# Shaping a minibinder against a Cro/CI family regulator

The target is a Cro/CI family transcriptional regulator from Pseudomonadota, or possibly one domain of it.

Target sequence: MELKDRIKAARAHANLTQGQLATQVGMDQTSISNLERGKSQGTSYIAQIASVCGVSALWLAEGTGSMLHSVSNVMPGPPIISPTRRIEIVGTAQLGNDGYWVGLDVAEGWVETWSRDEDAYALRLKGDSMAPAIRSGWIAVCEPNHRLVPGEYVMVTTVDGQSMVKELLFENEEGVNLASVNAAYGERRVIAWADIEKIHYVGNILAPSKVLGRF

Starting binder: DLRRLLAGLSDEQLEALIAYFRALIREADAAIRRTRRRGGRRRLRRFRRRLLAIYHRIEFEYRRQQRQR

This is the structural model for those sequences.
Amino acid sequence: MELKDRIKAARAHANLTQGQLATQVGMDQTSISNLERGKSQGTSYIAQIASVCGVSALWLAEGTGSMLHSVSNVMPGPPIISPTRRIEIVGTAQLGNDGYWVGLDVAEGWVETWSRDEDAYALRLKGDSMAPAIRSGWIAVCEPNHRLVPGEYVMVTTVDGQSMVKELLFENEEGVNLASVNAAYGERRVIAWADIEKIHYVGNILAPSKVLGRF
Amino acid sequence: DLRRLLAGLSDEQLEALIAYFRALIREADAAIRRTRRRGGRRRLRRFRRRLLAIYHRIEFEYRRQQRQR
Repeated sequence: MELKDRIKAARAHANLTQGQLATQVGMDQTSISNLERGKSQGTSYIAQIASVCGVSALWLAEGTGSMLHSVSNVMPGPPIISPTRRIEIVGTAQLGNDGYWVGLDVAEGWVETWSRDEDAYALRLKGDSMAPAIRSGWIAVCEPNHRLVPGEYVMVTTVDGQSMVKELLFENEEGVNLASVNAAYGERRVIAWADIEKIHYVGNILAPSKVLGRF
Repeated sequence: DLRRLLAGLSDEQLEALIAYFRALIREADAAIRRTRRRGGRRRLRRFRRRLLAIYHRIEFEYRRQQRQR
């Protein structure tokens, strides 16, 4: 397999046009075309082409080894196209049945994490109902605009002011079925829609060391 | 009966109903704040809970329709 063939294969693997590849590596499209037609015998951009295409630079340059990086349980992901967001900690929620939410007039720091929800907010968690998987003091990132996902976590505020974070088992026309994971708190709770002030998806749980802006 | 009505609505109609019931709940809250007698406040809170139940059922139907796409 010659260099021209390897460049074409790398570009095909990345699902890029010659123009797109050229733009991403900072080359002229004509230079890419000449390499793929064999009119050019090499380029100083091998490392950049390999990186953009997600292939081994050694394989691209010399044809030795595997086209893809050897020995990885990790696949290359798509490019990160959204920055992390600053998400304010706005209160504390109890893990378990006896929860309440203490709203804070003053934010006690924030976390920075990926979220597509512009209305995302964070809550400090208190209690042991999900220990050891989720510990007291950890931070739940709530996303009001995200759909609810059975088997994942939700934040529920009841009309009497209690707030809790629980696993959503299912929802139906009557309300929601919730669970705590810890067997010592192994209560399953059914809450009717009439008793729910708000319910939001919990998209992330972060360790307390991720809190910023404290003094 | 409410399920049949909601199942026939478009995304835009469901979104409009969600906004409408949210506004009704805000009005109920204001009425509760203005009402001084305990009996009147209790009646308004029961009414507000009925509005909440309808509001959440509309949102449940909206989420159900999104899952079917």

Every structure and every effect on binding described here comes from calculation rather than experiment.

## The third helix and a contact from the first

Problem: The binder's His56 lies against target Trp193 and Ile196 and hydrogen-bonds to the latter's backbone, while its Arg63 touches target Leu148 and forms a salt bridge with Glu171. What does H56M/R63Y do?

Solution: It brings a large predicted loss, with no reliable bound arrangement. Methionine cannot donate that hydrogen bond and tyrosine cannot form the salt bridge, so either change could be responsible.

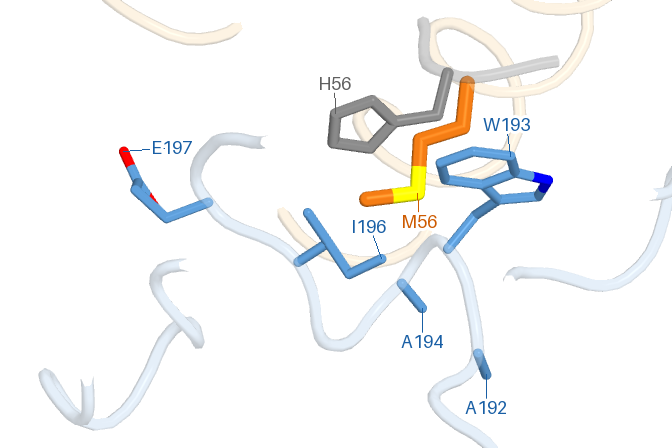
H56M is overlaid on the earlier pose near target Trp193 and Ile196, with the old side chain gray, the new one orange and target residues blue. Here and below, any dashes link polar atoms that lie close in one sampled model; a bond that most other predictions lack is treated as absent in the text.

Problem: The binder's Gln68, at the end of helix 3, makes no lasting contact with the target. Does Q68E matter?

Solution: The calculation favors it, and this mutant becomes the current lead. Glu68 makes no lasting contact either, so the contacts do not explain the gain.

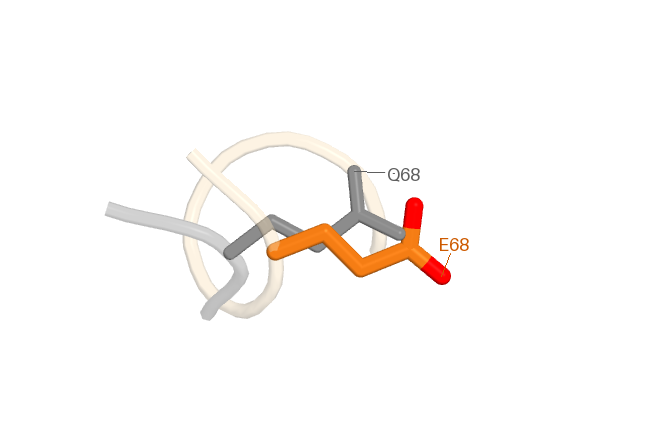
Q68E is shown with no target residue near enough to draw.

Problem: On binder helix 1, Arg3 forms a salt bridge with target Glu173. How does R3Y fare?

Solution: It is computed to be unfavorable. Tyrosine rests against Glu173 and the binder shifts, perhaps because the charge pair helps position it.

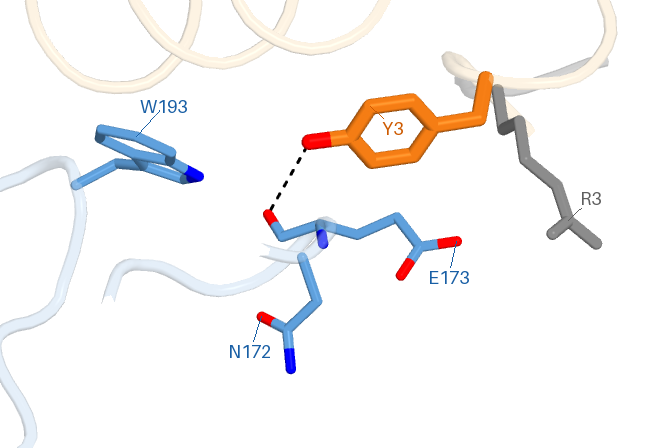
R3Y appears beside target Asn172, Glu173 and Trp193.

Problem: Binder Ala53 touches target Ala194, and binder Arg63 meets target Leu148 and Glu171. What follows from A53P/R63T?

Solution: The pair is predicted to be very damaging, and the binder cannot be placed with confidence. Proline may disrupt helix 3, and threonine lacks arginine's reach and charge, but this mutant cannot separate those effects.

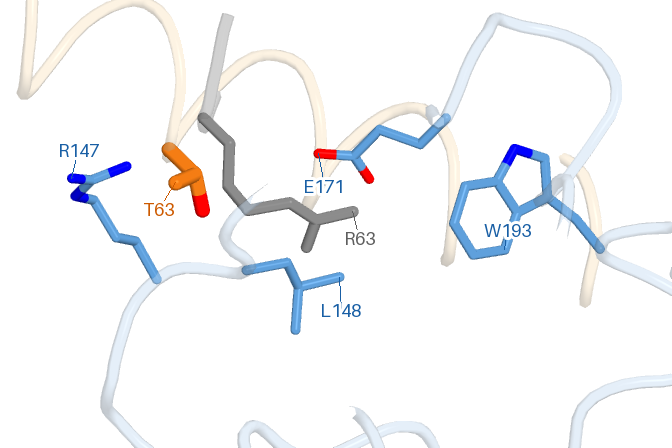
R63T is overlaid on the earlier pose near target Leu148 and Glu171.

Problem: R63K keeps the positive charge of the arginine that contacts target Leu148 and Glu171. Are the two side chains interchangeable?

Solution: Lysine gives a predicted gain and joins the current lead. It leaves those partners for a target loop, hydrogen-bonding to the Pro144 backbone and lying against Asn145 and Arg147. Binder Ala53 now reaches target Trp193, binder Phe60 trades target Asn172 and Glu173 for Leu148, and binder Arg3 loses its bridge to Glu173. Lysine's compact charged tip may suit the loop and let the helix settle against nonpolar surface.

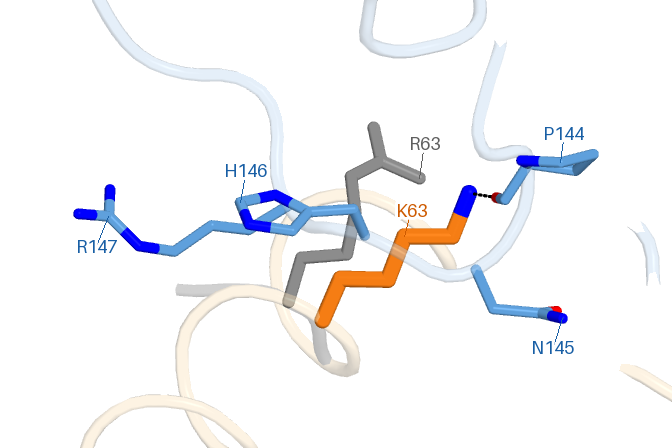
R63K is shown near target Pro144 through Arg147, with the old binder overlaid on the new pose.

## Around the target's Trp193 and Glu197

Problem: Binder Arg48 forms a salt bridge with target Glu197. What does the same swap, R48K, do here?

Solution: It is disfavored by the calculation. The bridge survives, but binder Asp29 now lies close to Glu197, and repulsion between the two acids may account for the loss.

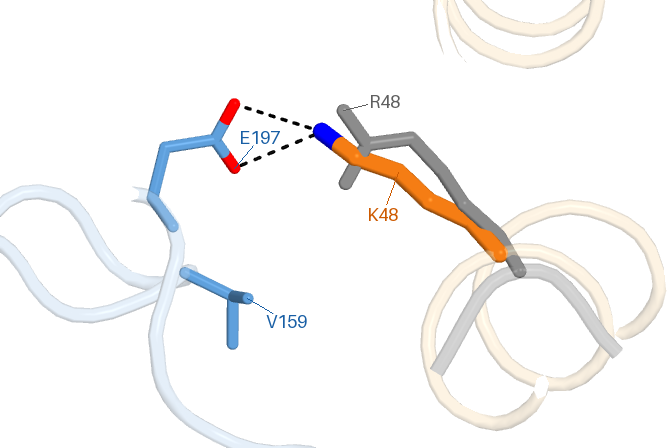
R48K appears beside target Val159 and Glu197.

Problem: Binder Arg42 has no steady partner, whereas His56 touches target Trp193 and Ile196 and bonds to the Ile196 backbone. What about R42E/H56N?

Solution: This mutant is predicted to be advantageous and becomes the current lead. Asn56 keeps the packing and hydrogen-bonds to the backbones of both Trp193 and Ile196, while Glu42 finds no steady partner. The amide's fit to the backbone is a plausible cause, though neither change is tested alone.

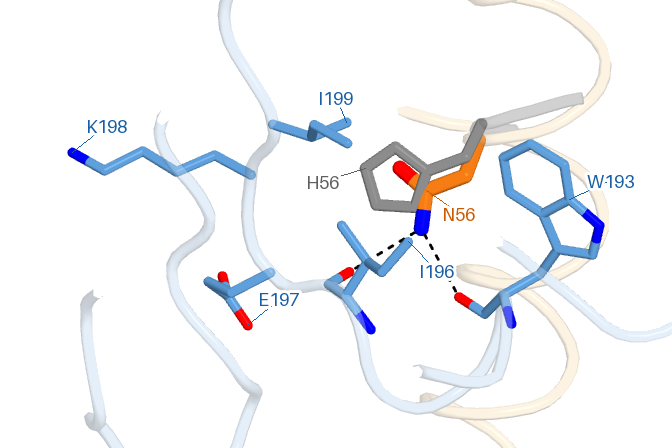
H56N appears with target Trp193 and Ile196 through Ile199.

Problem: Binder Phe60 nestles against target Leu148, Glu171 and Trp193. How does another hydrophobic residue, in F60I, compare?

Solution: The predicted loss is large, and no dependable complex emerges. The shorter, branched isoleucine probably cannot span the surface that the ring covers.

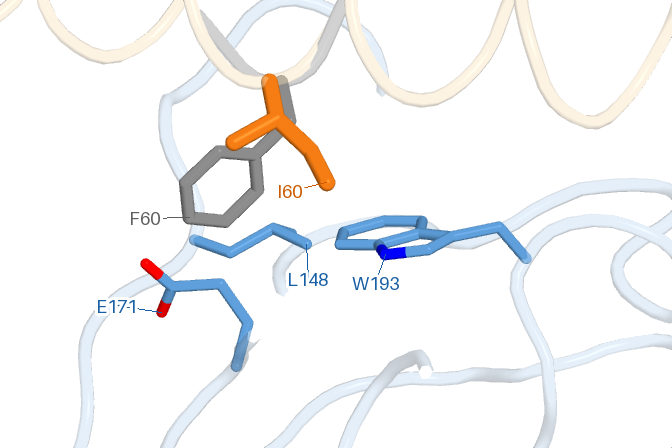
F60I is overlaid on the earlier pose among target Leu148, Glu171 and Trp193.

## The Pro144 loop and the length of helix 3

Problem: Binder Arg49 only grazes target Val159, Ala194 and Asp195, while Lys63 engages the target loop from Pro144 to Arg147. What does R49K/K63R do?

Solution: The calculation strongly disfavors it. Lys49 touches target Ala194 and pairs with Asp195, while Arg63 returns to target Leu148 and Glu171. The binder shifts, and its Ala53 loses target Trp193. Leaving the loop may cost more than the new salt bridges repay.

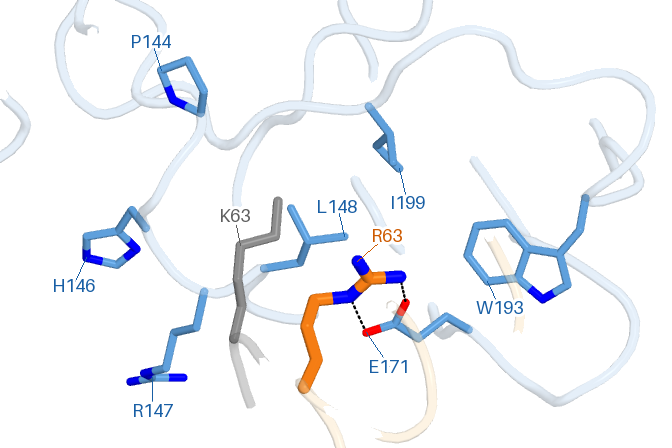
K63R appears with target Pro144, Arg147, Leu148 and Glu171.

Problem: F60M/Q65R replaces the binder's ring against target Leu148, Glu171 and Trp193, along with a glutamine that has no regular contact. What should we expect?

Solution: The pair is computed to be highly unfavorable and yields no trustworthy pose. Either losing the ring or adding charge to an arginine-rich helix could contribute.

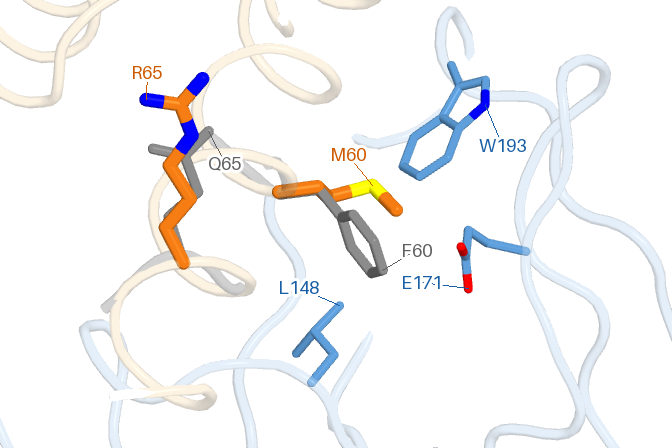
F60M/Q65R is overlaid on the earlier pose near target Leu148, Glu171 and Trp193.

Problem: Binder Lys63 bonds to the target's Pro144 backbone and lies along Asn145, His146 and Arg147. What happens when K63E reverses its charge?

Solution: A large predicted loss follows, leaving the binder's placement uncertain. Glutamate cannot donate a hydrogen bond to a backbone carbonyl, and target Glu171 may repel it.

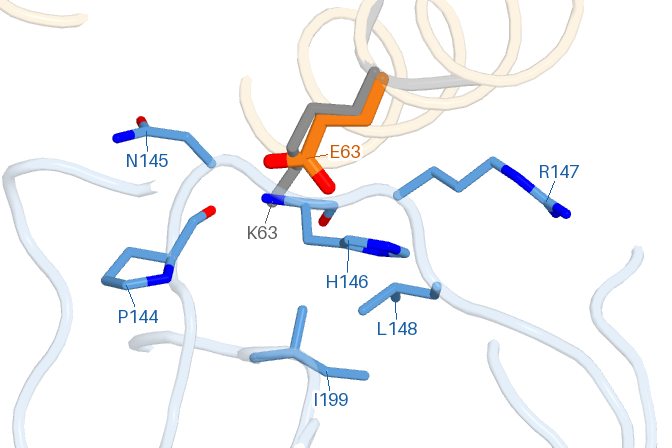
K63E is overlaid on the earlier pose beside target Pro144 through Leu148.

Problem: Binder Arg49 brushes target Val159, Ala194 and Asp195. What does R49K do alone?

Solution: It is predicted to be tolerated, with essentially no change, and the current lead keeps arginine. Lys49 contacts Ala194 and bridges to Asp195, but such a pair may gain little over contact with water.

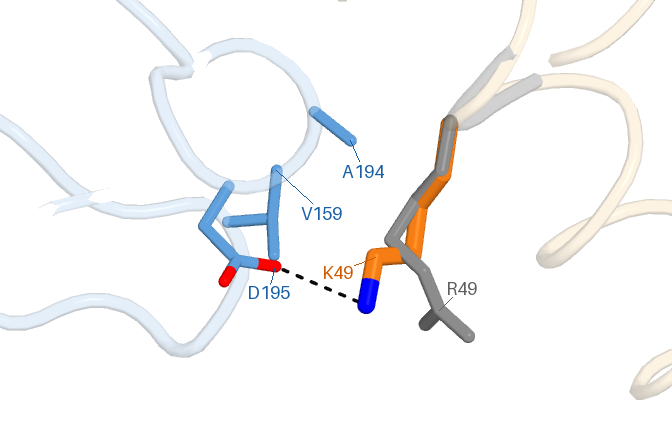
R49K appears beside target Val159, Ala194 and Asp195.

Problem: And what of K63R alone, replacing the lysine on the target's Pro144 loop?

Solution: It is computed to be unfavorable, though less so than R49K/K63R. Arg63 again takes up target Leu148 and Glu171, binder Arg3 switches from target Glu171 to Glu173, and binder Ala53 loses target Trp193. New contacts from binder Leu52 and Arg57 apparently do not compensate, which supports the loop as the better partner for position 63.

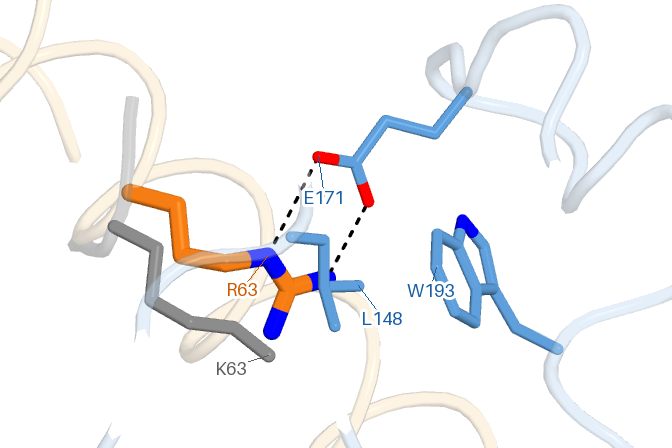
K63R is shown near target Leu148, Glu171 and Trp193, with the old binder overlaid on the new pose.

## Beside the target's Val159 and Ala194

Problem: Binder Leu52 sits in light contact with target Val159, Trp193, Ala194, Ile196 and Glu197. How does L52M fare?

Solution: It is predicted to be very damaging. Met52 presses against Ala194 and Glu197, the binder moves, and its Arg67 no longer rests on target Arg147. The longer side chain may push the helix out of position.

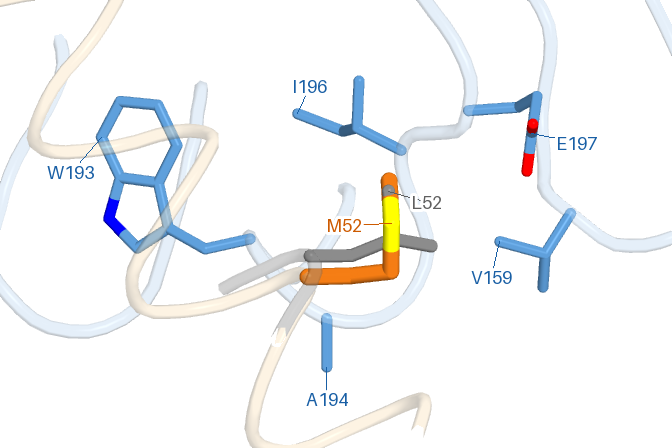
L52M appears among target Val159, Trp193, Ala194, Ile196 and Glu197.

Problem: What if L52Y offers that same lightly touched patch an aromatic ring?

Solution: This mutant is strongly disfavored by the calculation, with no convincing bound structure. Tyrosine is probably too bulky; together with methionine, it suggests that leucine's shape matters despite its faint contacts.

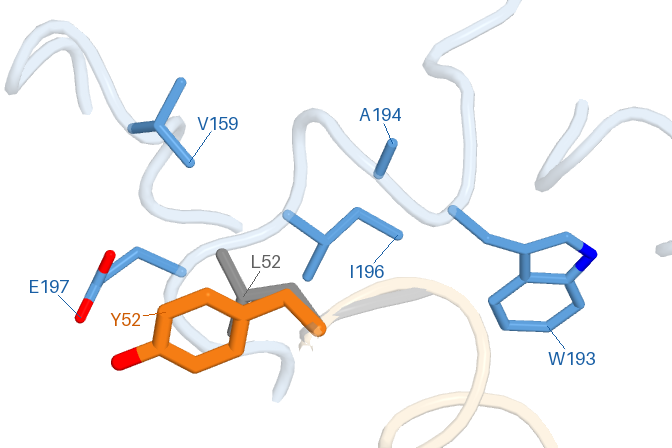
L52Y is overlaid on the earlier pose near target Val159, Trp193 and Glu197.

Problem: Binder Arg49 skims target Val159, Ala194 and Asp195, and binder Phe60 covers target Leu148, Glu171 and Trp193. What comes of R49K/F60M?

Solution: The pair is computed to be about neutral and is not carried forward. Lys49 again meets Ala194 and Asp195, while Met60 keeps Leu148 and Trp193, perhaps reaching where isoleucine cannot. This casts suspicion on Q65R in F60M/Q65R, although Lys49 could instead be compensating for methionine here.

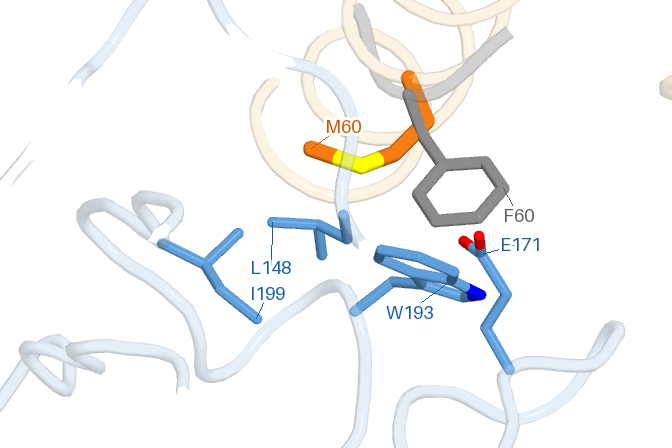
F60M appears with target Leu148, Glu171, Trp193 and Ile199.

Problem: R49Y puts a ring where the binder's arginine just reaches target Val159, Ala194 and Asp195. What is the effect?

Solution: The result is a large predicted loss, without a well-defined complex. Since lysine is tolerated, this position probably suits a flexible, positive side chain near Asp195.

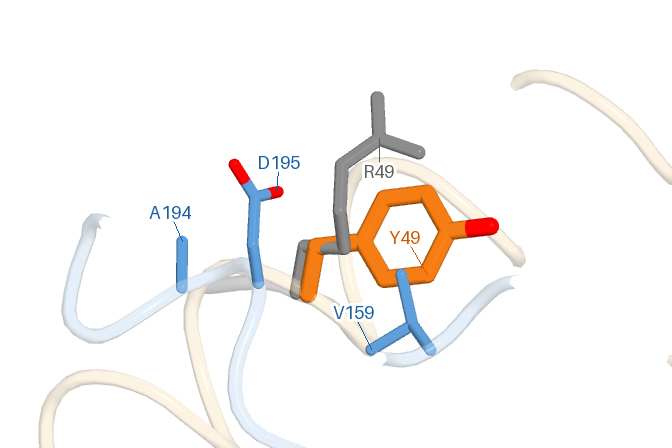
R49Y is overlaid on the earlier pose beside target Val159, Ala194 and Asp195.

## The whole interface

The best design carries R42E/H56N/R63K/Q68E, with a large predicted gain over the start and a confidently modelled interface.

Final binder: DLRRLLAGLSDEQLEALIAYFRALIREADAAIRRTRRRGGRERLRRFRRRLLAIYNRIEFEYKRQQRER

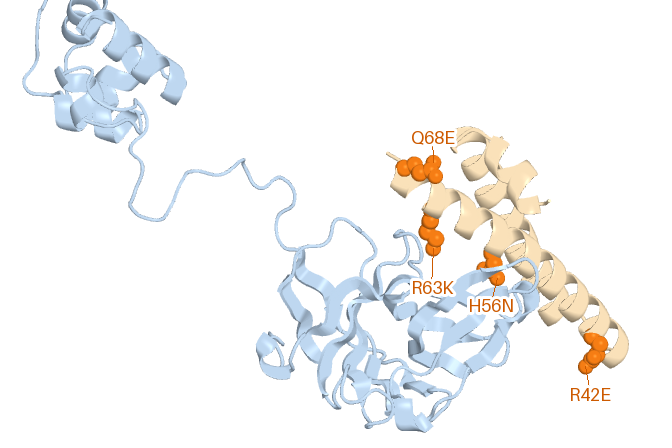
The final complex shows the target in pale blue and the binder in pale orange, with side chains that differ from the start as orange spheres.

The predictions favor a third helix that combines backbone hydrogen bonds with packing around target Trp193. Position 63 does best with lysine reaching the target's Pro144 loop. Asparagine at 56, introduced together with Glu42, bonds to the backbone of target Trp193 and Ile196. Position 60 prefers a hydrophobic side chain that spans target Leu148 and Trp193: phenylalanine, or methionine when accompanied by Lys49.

Around this core, the calculation favors keeping the binder's Leu52 and small Ala53, arginines at 3 and 48 facing target glutamates, and arginine or lysine at 49. It also favors Glu68, for no reason evident in the contacts. It argues against tyrosine at 3, 49 or 52, methionine at 52, isoleucine at 60 and negative charge at 63. Proline at 53 and arginine at 65 remain suspect, though each appears only in a double mutant.